Scientist: The target is a CATRA system-associated protein from Streptomycetaceae: MAGVDVHVVLTTLENLGGWRMRDDRAWWEVGTALDELRVAVDRDDRDALRAAHRALAFLTPGGARAEPGPAGIPPHLRAQRDLLLNDLAALAAEEAAGDVRHGDSGR

The starting binder is a nanobody: QVQLQESGGGLVQPGGSLRLSCAASGDDVSRYDLGWYRQSPGKQRELVATISHGGVASHVYSVKGRFTISRENAKNAWYLQMNSLKPEDTGVYYCHAYDTRDNDSWGQGTQVTVSS

Modelled complex:
């Protein structure tokens, strides 16, 4: 469960680097979702992580709520995304190691 | 158009501390995403820390726990508190401000040198 949620967040963050948004206001909304992810990761709050990820995924260009456009990811948001990727990849690795020991040992 | 000026750089021994300040004028930065970048000799300019318009800070792994970005909207300023400085922190530090109109603003840079 936890590993699947982190993997989904990682995939969304990887795809974010290629998003094209309508304008800078749309990127402002993405920045707000990235802030929520940052806070959730720092607090180790898995419910907040899922909620922040839903908010970010909802902003995906070309979906029901967001039209694609010419604006690529601003450099500072790319940097924030990269920091989240690093932290979440480390979290996923820690959880996989822990889950293997607990689950496999119990058979 | 916002104008940015760094201060607080200097020479310090390993383990020491410095506090960088960025003063902005020409616009109110309370709605800006703010940051600090650095450029070491022979390397590309790299992010050190950001603090969003919502007040959420992020730091690169190499400085996490040692550096703290903060903002003081009432003074139109933000800061980088640098503790436990290492020689690899040496470089020119630039403050950065980004607004919703895709308008990047950069300071001129302040030198930080950490040497034994």
């Amino acid at each position: 469960m936890a590993g699947v949620d982190v993997h989904v967040v990682l995939t969304t963050l990887e795809n974010l680097g290629g998003w094209r948004m309508r304008d800078d206001r749309a990127w402002w909304e993405v920045g707000t979702a990235l802030d929520e992810l940052r806070v959730a990761v720092d607090r180790d709050d898995r419910d907040a992580l899922r909620a922040a990820h839903r908010a970010l995924a909802f902003l995906t260009p070309g979906g029901a709520r967001a039209e694609p456009g010419p604006a690529g990811i601003p450099p500072h948001l790319r940097a924030q995304r990269d920091l989240l990727l690093n932290d979440l990849a480390a979290l996923a690795a820690e959880e996989a190691a822990g889950d293997v020991r607990h689950g496999d040992s119990g058979r | 158009q916002v104008q940015l000026q760094e201060s607080g750089g200097g020479l310090v021994q390993p383990g020491g501390s410095l506090r960088l300040s960025c003063a902005a004028s020409g616009d109110d930065v309370s709605r800006y995403d703010l940051g600090w970048y650095r450029q070491s000799p022979g390397k590309q300019r790299e992010l050190v820390a950001t603090i969003s318009h919502g007040g959420v800070a992020s730091h690169v792994y190499s400085v996490k726990g040692r550096f703290t970005i903060s903002r003081e909207n009432a003074k139109n300023a933000w800061y980088l508190q640098m503790n436990s400085l290492k020689p690899e922190d040496t470089g020119v530090y630039y403050c950065h401000a980004y607004d919703t109109r895709d308008n990047d603003s950069w300071g001129q840079g302040t030198q930080v040198t950490v040497s034994s």

Where do they meet?

Colleague: On a mostly helical surface. Binder CDR2 faces target W28, D35, R38 and V39, while CDR1 and CDR3 converge on target H76. Numbering is sequential along each chain, with no antibody scheme. All structures and binding effects here are computed, not measured.

Scientist: What does T50D/D102S do?

Colleague: Binder T50 in CDR2 grazes target Q80, and D102 in CDR3 lies against the like-charged target D24. Predicted affinity decreases. The mutant has no reliable pose, so neither substitution can be singled out, and the start remains the working design.

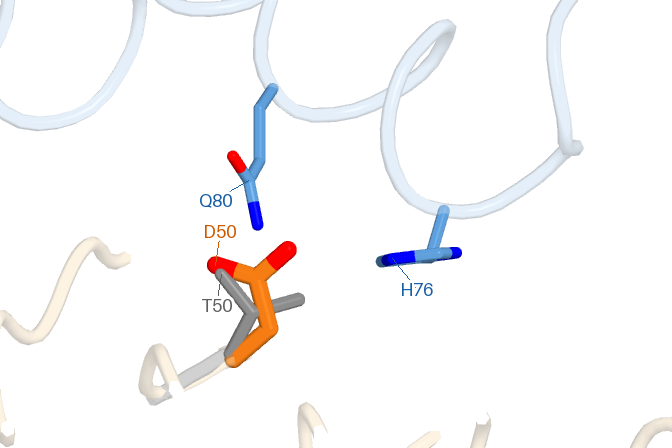
T50D is overlaid on the earlier pose near target H76 and Q80, with the old side chain gray, the new orange and target residues blue. Each close-up shows one of several predicted models, with close polar atoms joined by dashes; the discussion ignores those that don't recur across predictions.

Scientist: And V56M/Y98L?

Colleague: Binder V56 in CDR2 nestles against target D35, R38 and V39, while Y98 in CDR3 rests on target H76. Computed binding goes down. Placement is uncertain, but either new shape might fit less snugly.

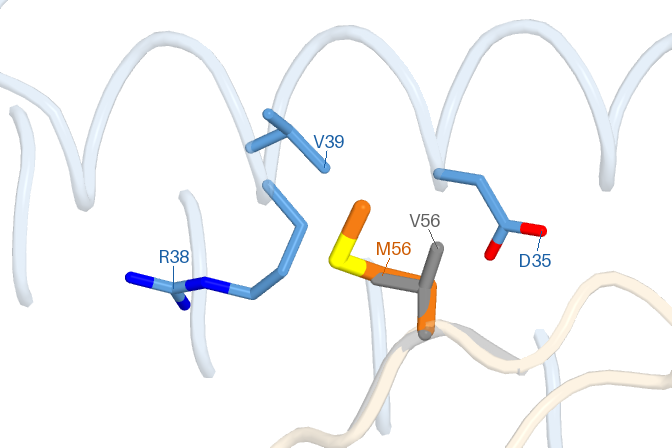
V56M is overlaid on the earlier pose beside target D35, R38 and V39.

Scientist: What about V56P/D102E?

Colleague: This replaces the same valine and the aspartate beside target D24. The mutant underperforms in silico, with no dependable pose. Proline may distort CDR2, and glutamate keeps the negative charge.

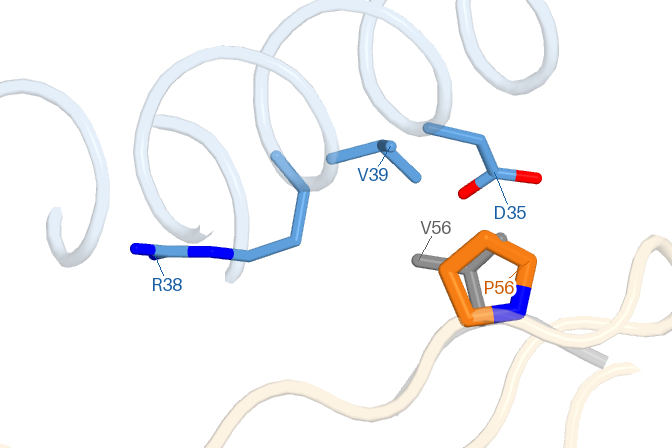
V56P is shown with target D35, R38 and V39.

Scientist: How does S52K/Y98H fare?

Colleague: Binder S52 in CDR2 hydrogen-bonds to target D35, and Y98 meets target H76. Predicted affinity is lower. The new contacts are unresolved, though both anchoring points could be disturbed.

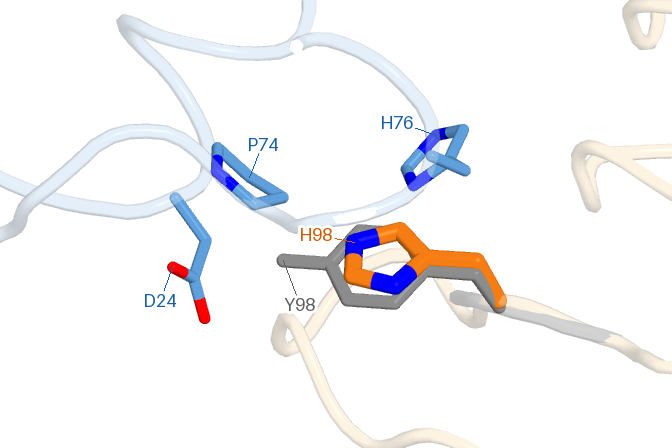
Y98H is overlaid on the earlier pose near target D24, P74 and H76.

Scientist: And S52R alone?

Colleague: Arginine replaces the serine bonded to target D35, and the mutant is inferior by the score. No clear pose emerges. A positive charge looks complementary to aspartate, but there may be room for only a small side chain.

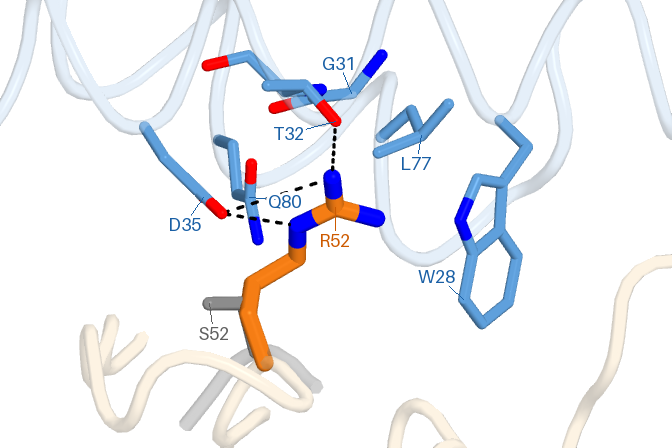
S52R is shown with target residues including W28, T32 and D35.

Scientist: What happens with V56R/D102S?

Colleague: The binder gives up its valine against target D35, R38 and V39 and its acid beside target D24. Computed binding goes down. The geometry is uncertain, but arginine could repel target R38.

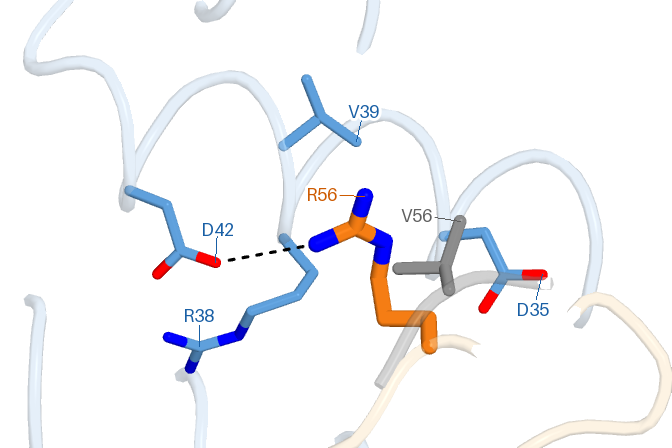
V56R appears beside target D35, R38, V39 and D42.

Scientist: What about Y98D?

Colleague: This removes the ring lying on target H76, and predicted affinity decreases. There is no trustworthy pose, but a short, charged side chain probably cannot replace that broad aromatic surface.

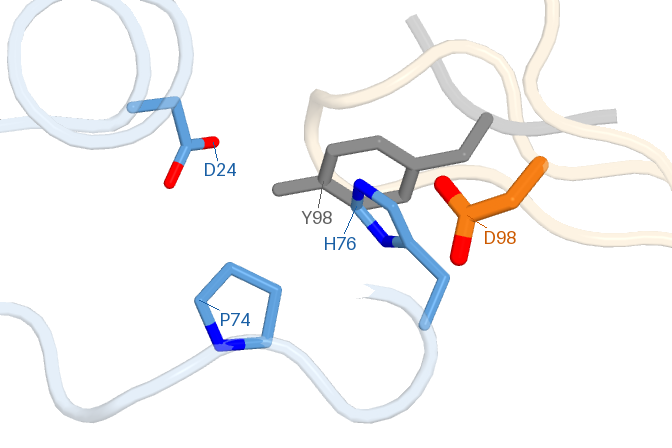
Y98D appears with target D24, P74 and H76.

Scientist: And S52Y/D102P?

Colleague: The old residues contact target D35 and D24, respectively. This pair underperforms in silico and cannot be placed reliably. Tyrosine may crowd the serine's spot, while proline could reshape CDR3.

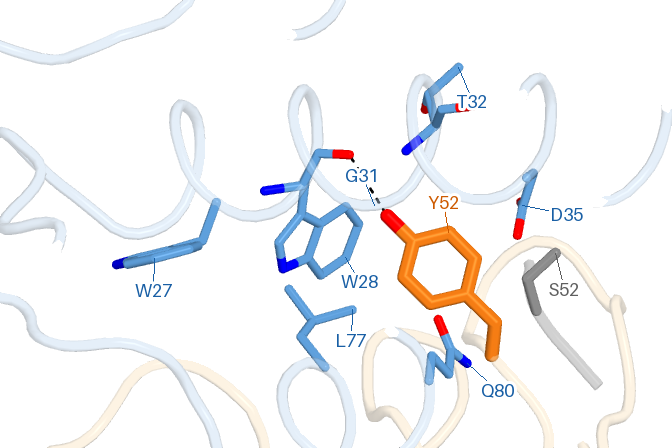
S52Y is drawn among target residues including W28, T32 and D35.

Scientist: What does V56D do by itself?

Colleague: It swaps the valine touching target D35, R38 and V39 for an acid. Predicted affinity is lower, and the pose is unsettled. Lost nonpolar contact and repulsion from target D35 may outweigh any attraction to R38.

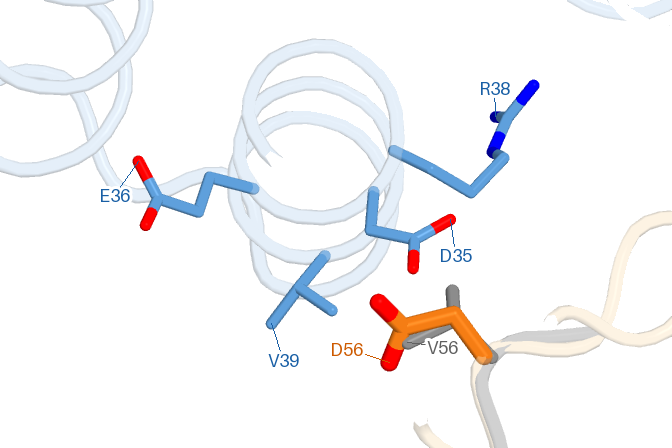
V56D is overlaid on the earlier pose near target D35, E36, R38 and V39.

Scientist: How about H53M/S58N?

Colleague: Both are in CDR2. H53 leans on target W28 and hydrogen-bonds to it, while S58 skims target R38 and L83. Computed binding goes down, with no clear arrangement. Losing the histidine ring might matter, but neither substitution is isolated.

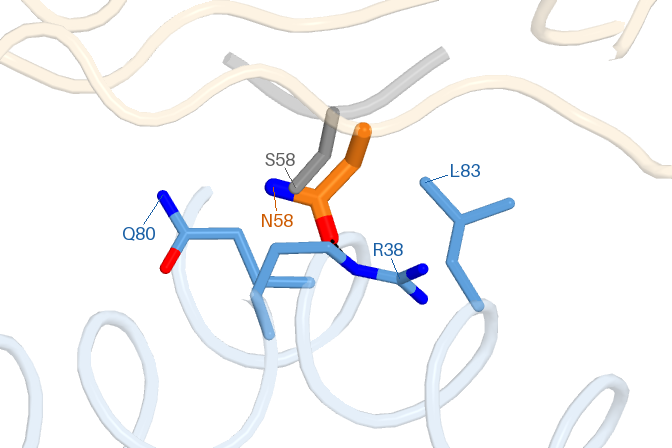
S58N is shown with target R38, Q80 and L83.

Scientist: And D33I/S58G?

Colleague: Binder D33 in CDR1 sits against target H76 and hydrogen-bonds to it, whereas S58 makes only those light contacts. The mutant is inferior by the score. Its pose is uncertain, but isoleucine's side chain cannot make that bond, and glycine may loosen CDR2.

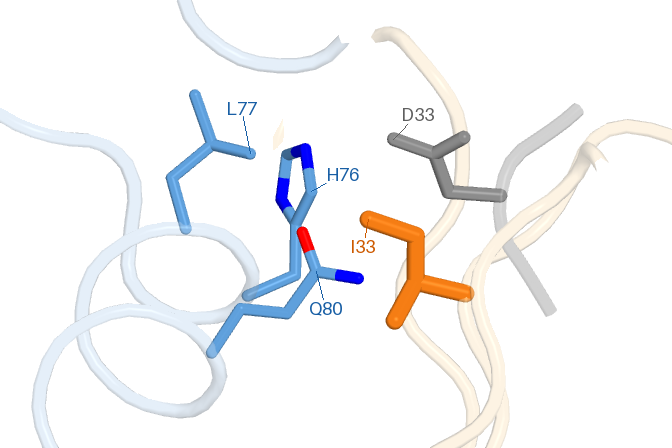
D33I appears beside target H76, L77 and Q80.

Scientist: What does G54Q do?

Colleague: Binder G54 in CDR2 only brushes target D35. Predicted affinity increases over the start, making this the working design. Q54 hydrogen-bonds to D35, so its amide likely helps by giving the acid another partner alongside binder S52.

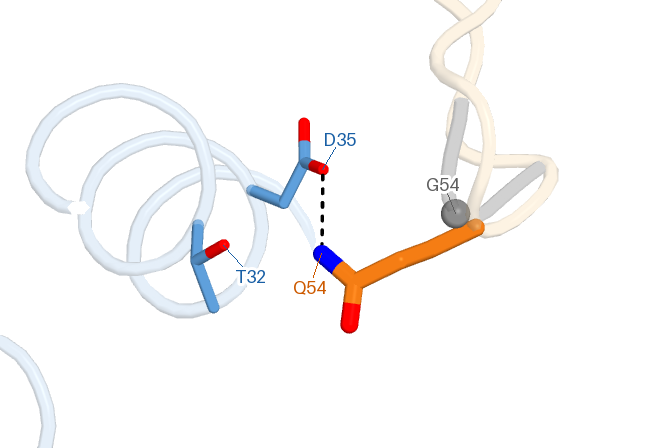
G54Q is shown with target T32 and D35.

Scientist: What if S52K/Y98R is added?

Colleague: Here S52 bonds to target D35, and Y98 lies against target P74 and H76. Computed binding goes down sharply. No pose is dependable, but long, charged side chains may suit neither the small polar position nor the aromatic one.

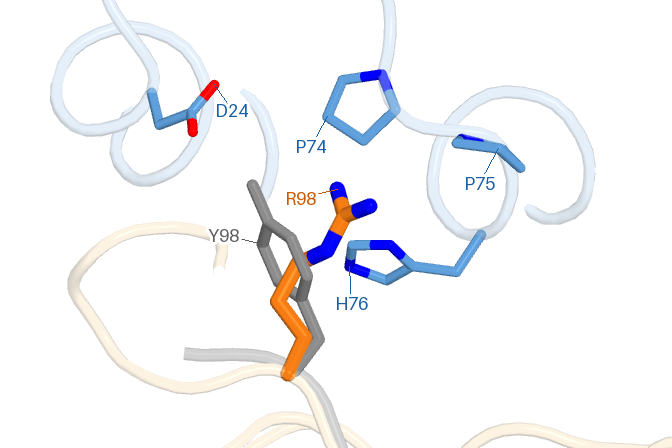
Y98R is overlaid on the earlier pose near target D24, P74, P75 and H76.

Scientist: And T50L/R101W?

Colleague: Binder T50 grazes target Q80, and R101 in CDR3 has no persistent contact. The mutant outperforms the working design in silico, so both substitutions are kept. L50 settles against target A79 and Q80, while W101 brushes target D24. Added nonpolar contact may help, though the credit cannot be divided.

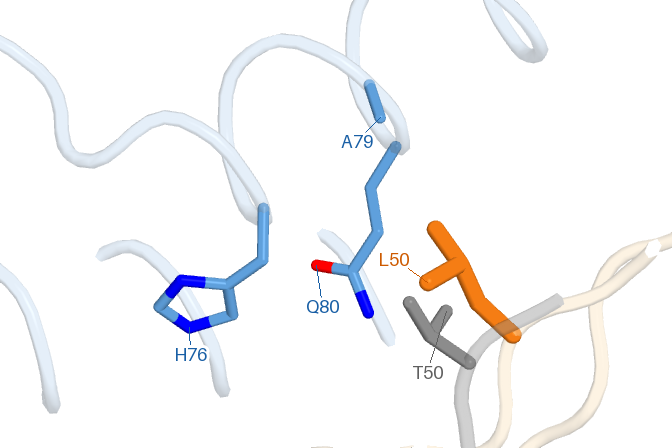
T50L appears with target H76, A79 and Q80.

Scientist: What about Q54N/V56N?

Colleague: Binder Q54 bonds to target D35, and V56 rests against target D35, R38 and V39. Predicted affinity is much lower, with no reliable placement. The shorter amide at 54 may not reach, and position 56 loses its nonpolar character.

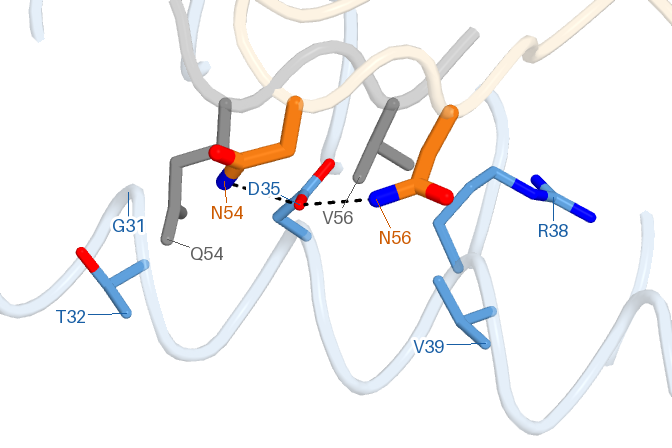
Q54N/V56N is drawn with target G31, T32, D35, R38 and V39.

Scientist: How does H53W/S58N fare?

Colleague: Binder H53 now simply leans on target W28, and S58 skims target R38 and L83. Computed binding goes up, and both join the working design. N58 lies against R38 and hydrogen-bonds to it, W53 just grazes target T32, and binder L50 loses its contacts with target A79 and Q80. The new bond may help, but S58N also appears in the underperforming H53M/S58N, so any benefit could depend on position 53 or the intervening substitutions.

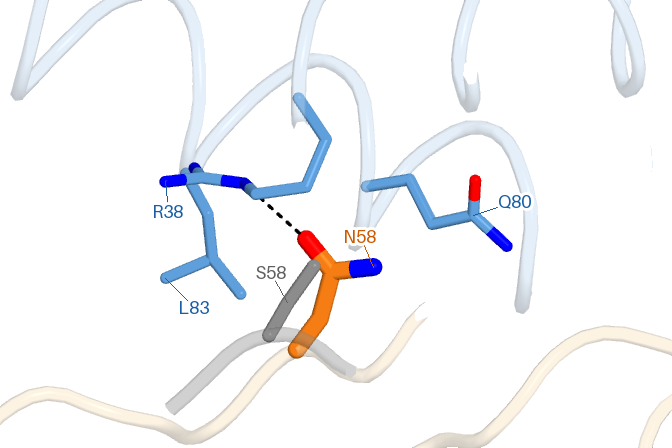
S58N appears beside target R38, Q80 and L83.

Scientist: And Y98F/D104Q?

Colleague: Binder Y98 rests on target H76, while D104 in CDR3 has no lasting contact. Predicted affinity decreases greatly. Yet F98 still meets H76, and Q104 lightly touches target P75, so the contacts do not explain the drop.

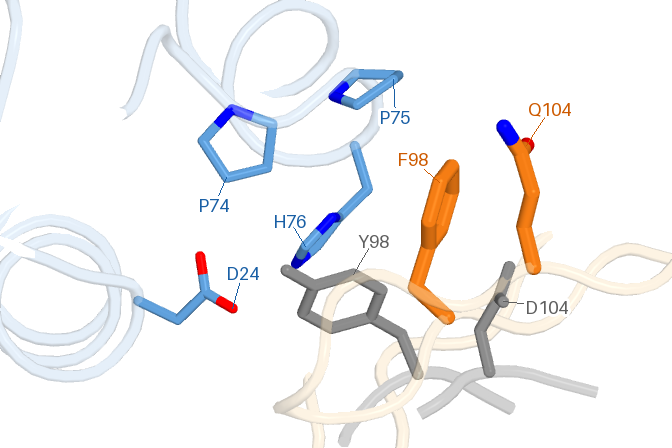
Y98F/D104Q is shown with target D24, P74, P75 and H76.

Scientist: Which design is best overall?

Colleague: The one carrying T50L/H53W/G54Q/S58N/R101W, far superior to the start by the score: QVQLQESGGGLVQPGGSLRLSCAASGDDVSRYDLGWYRQSPGKQRELVALISWQGVANHVYSVKGRFTISRENAKNAWYLQMNSLKPEDTGVYYCHAYDTWDNDSWGQGTQVTVSS

In its confidently predicted interface, binder L50 rests on target H76, while binder T100 and the backbone of W101 engage target D24. Framework Y61 touches target N86 and hydrogen-bonds to target D87 and the L83 backbone.

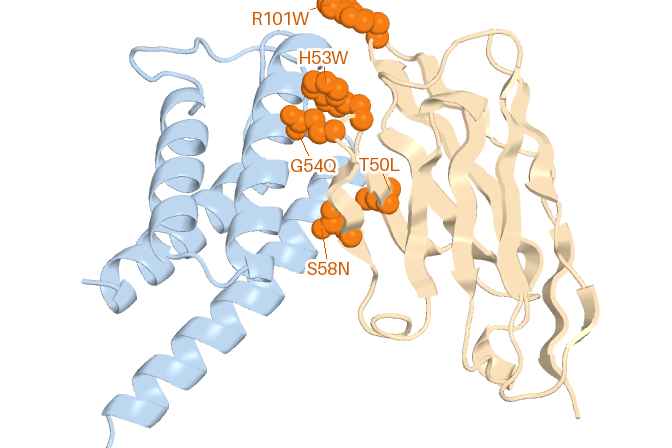
The final complex shows the target in pale blue, the binder in pale orange and side chains changed from the start as orange spheres.

Scientist: So what does this target want from a binder?

Colleague: The predictions favor neutral hydrogen-bonding side chains in CDR2: small S52 and longer Q54 for target D35, and N58 for target R38, with compact, nonpolar V56 between them. They also favor surrounding target H76 with acidic D33, aliphatic L50 and aromatic Y98, with further support from binder Y61, T100 and W101.

They most directly disfavor arginine at binder position 52 and aspartate at 56 or 98. Paired substitutions suggest, less firmly, avoiding other replacements at those positions, a shorter side chain at 54 or a nonpolar one at 33. An opposite charge nearby is not enough reason to give up a side chain that already fits.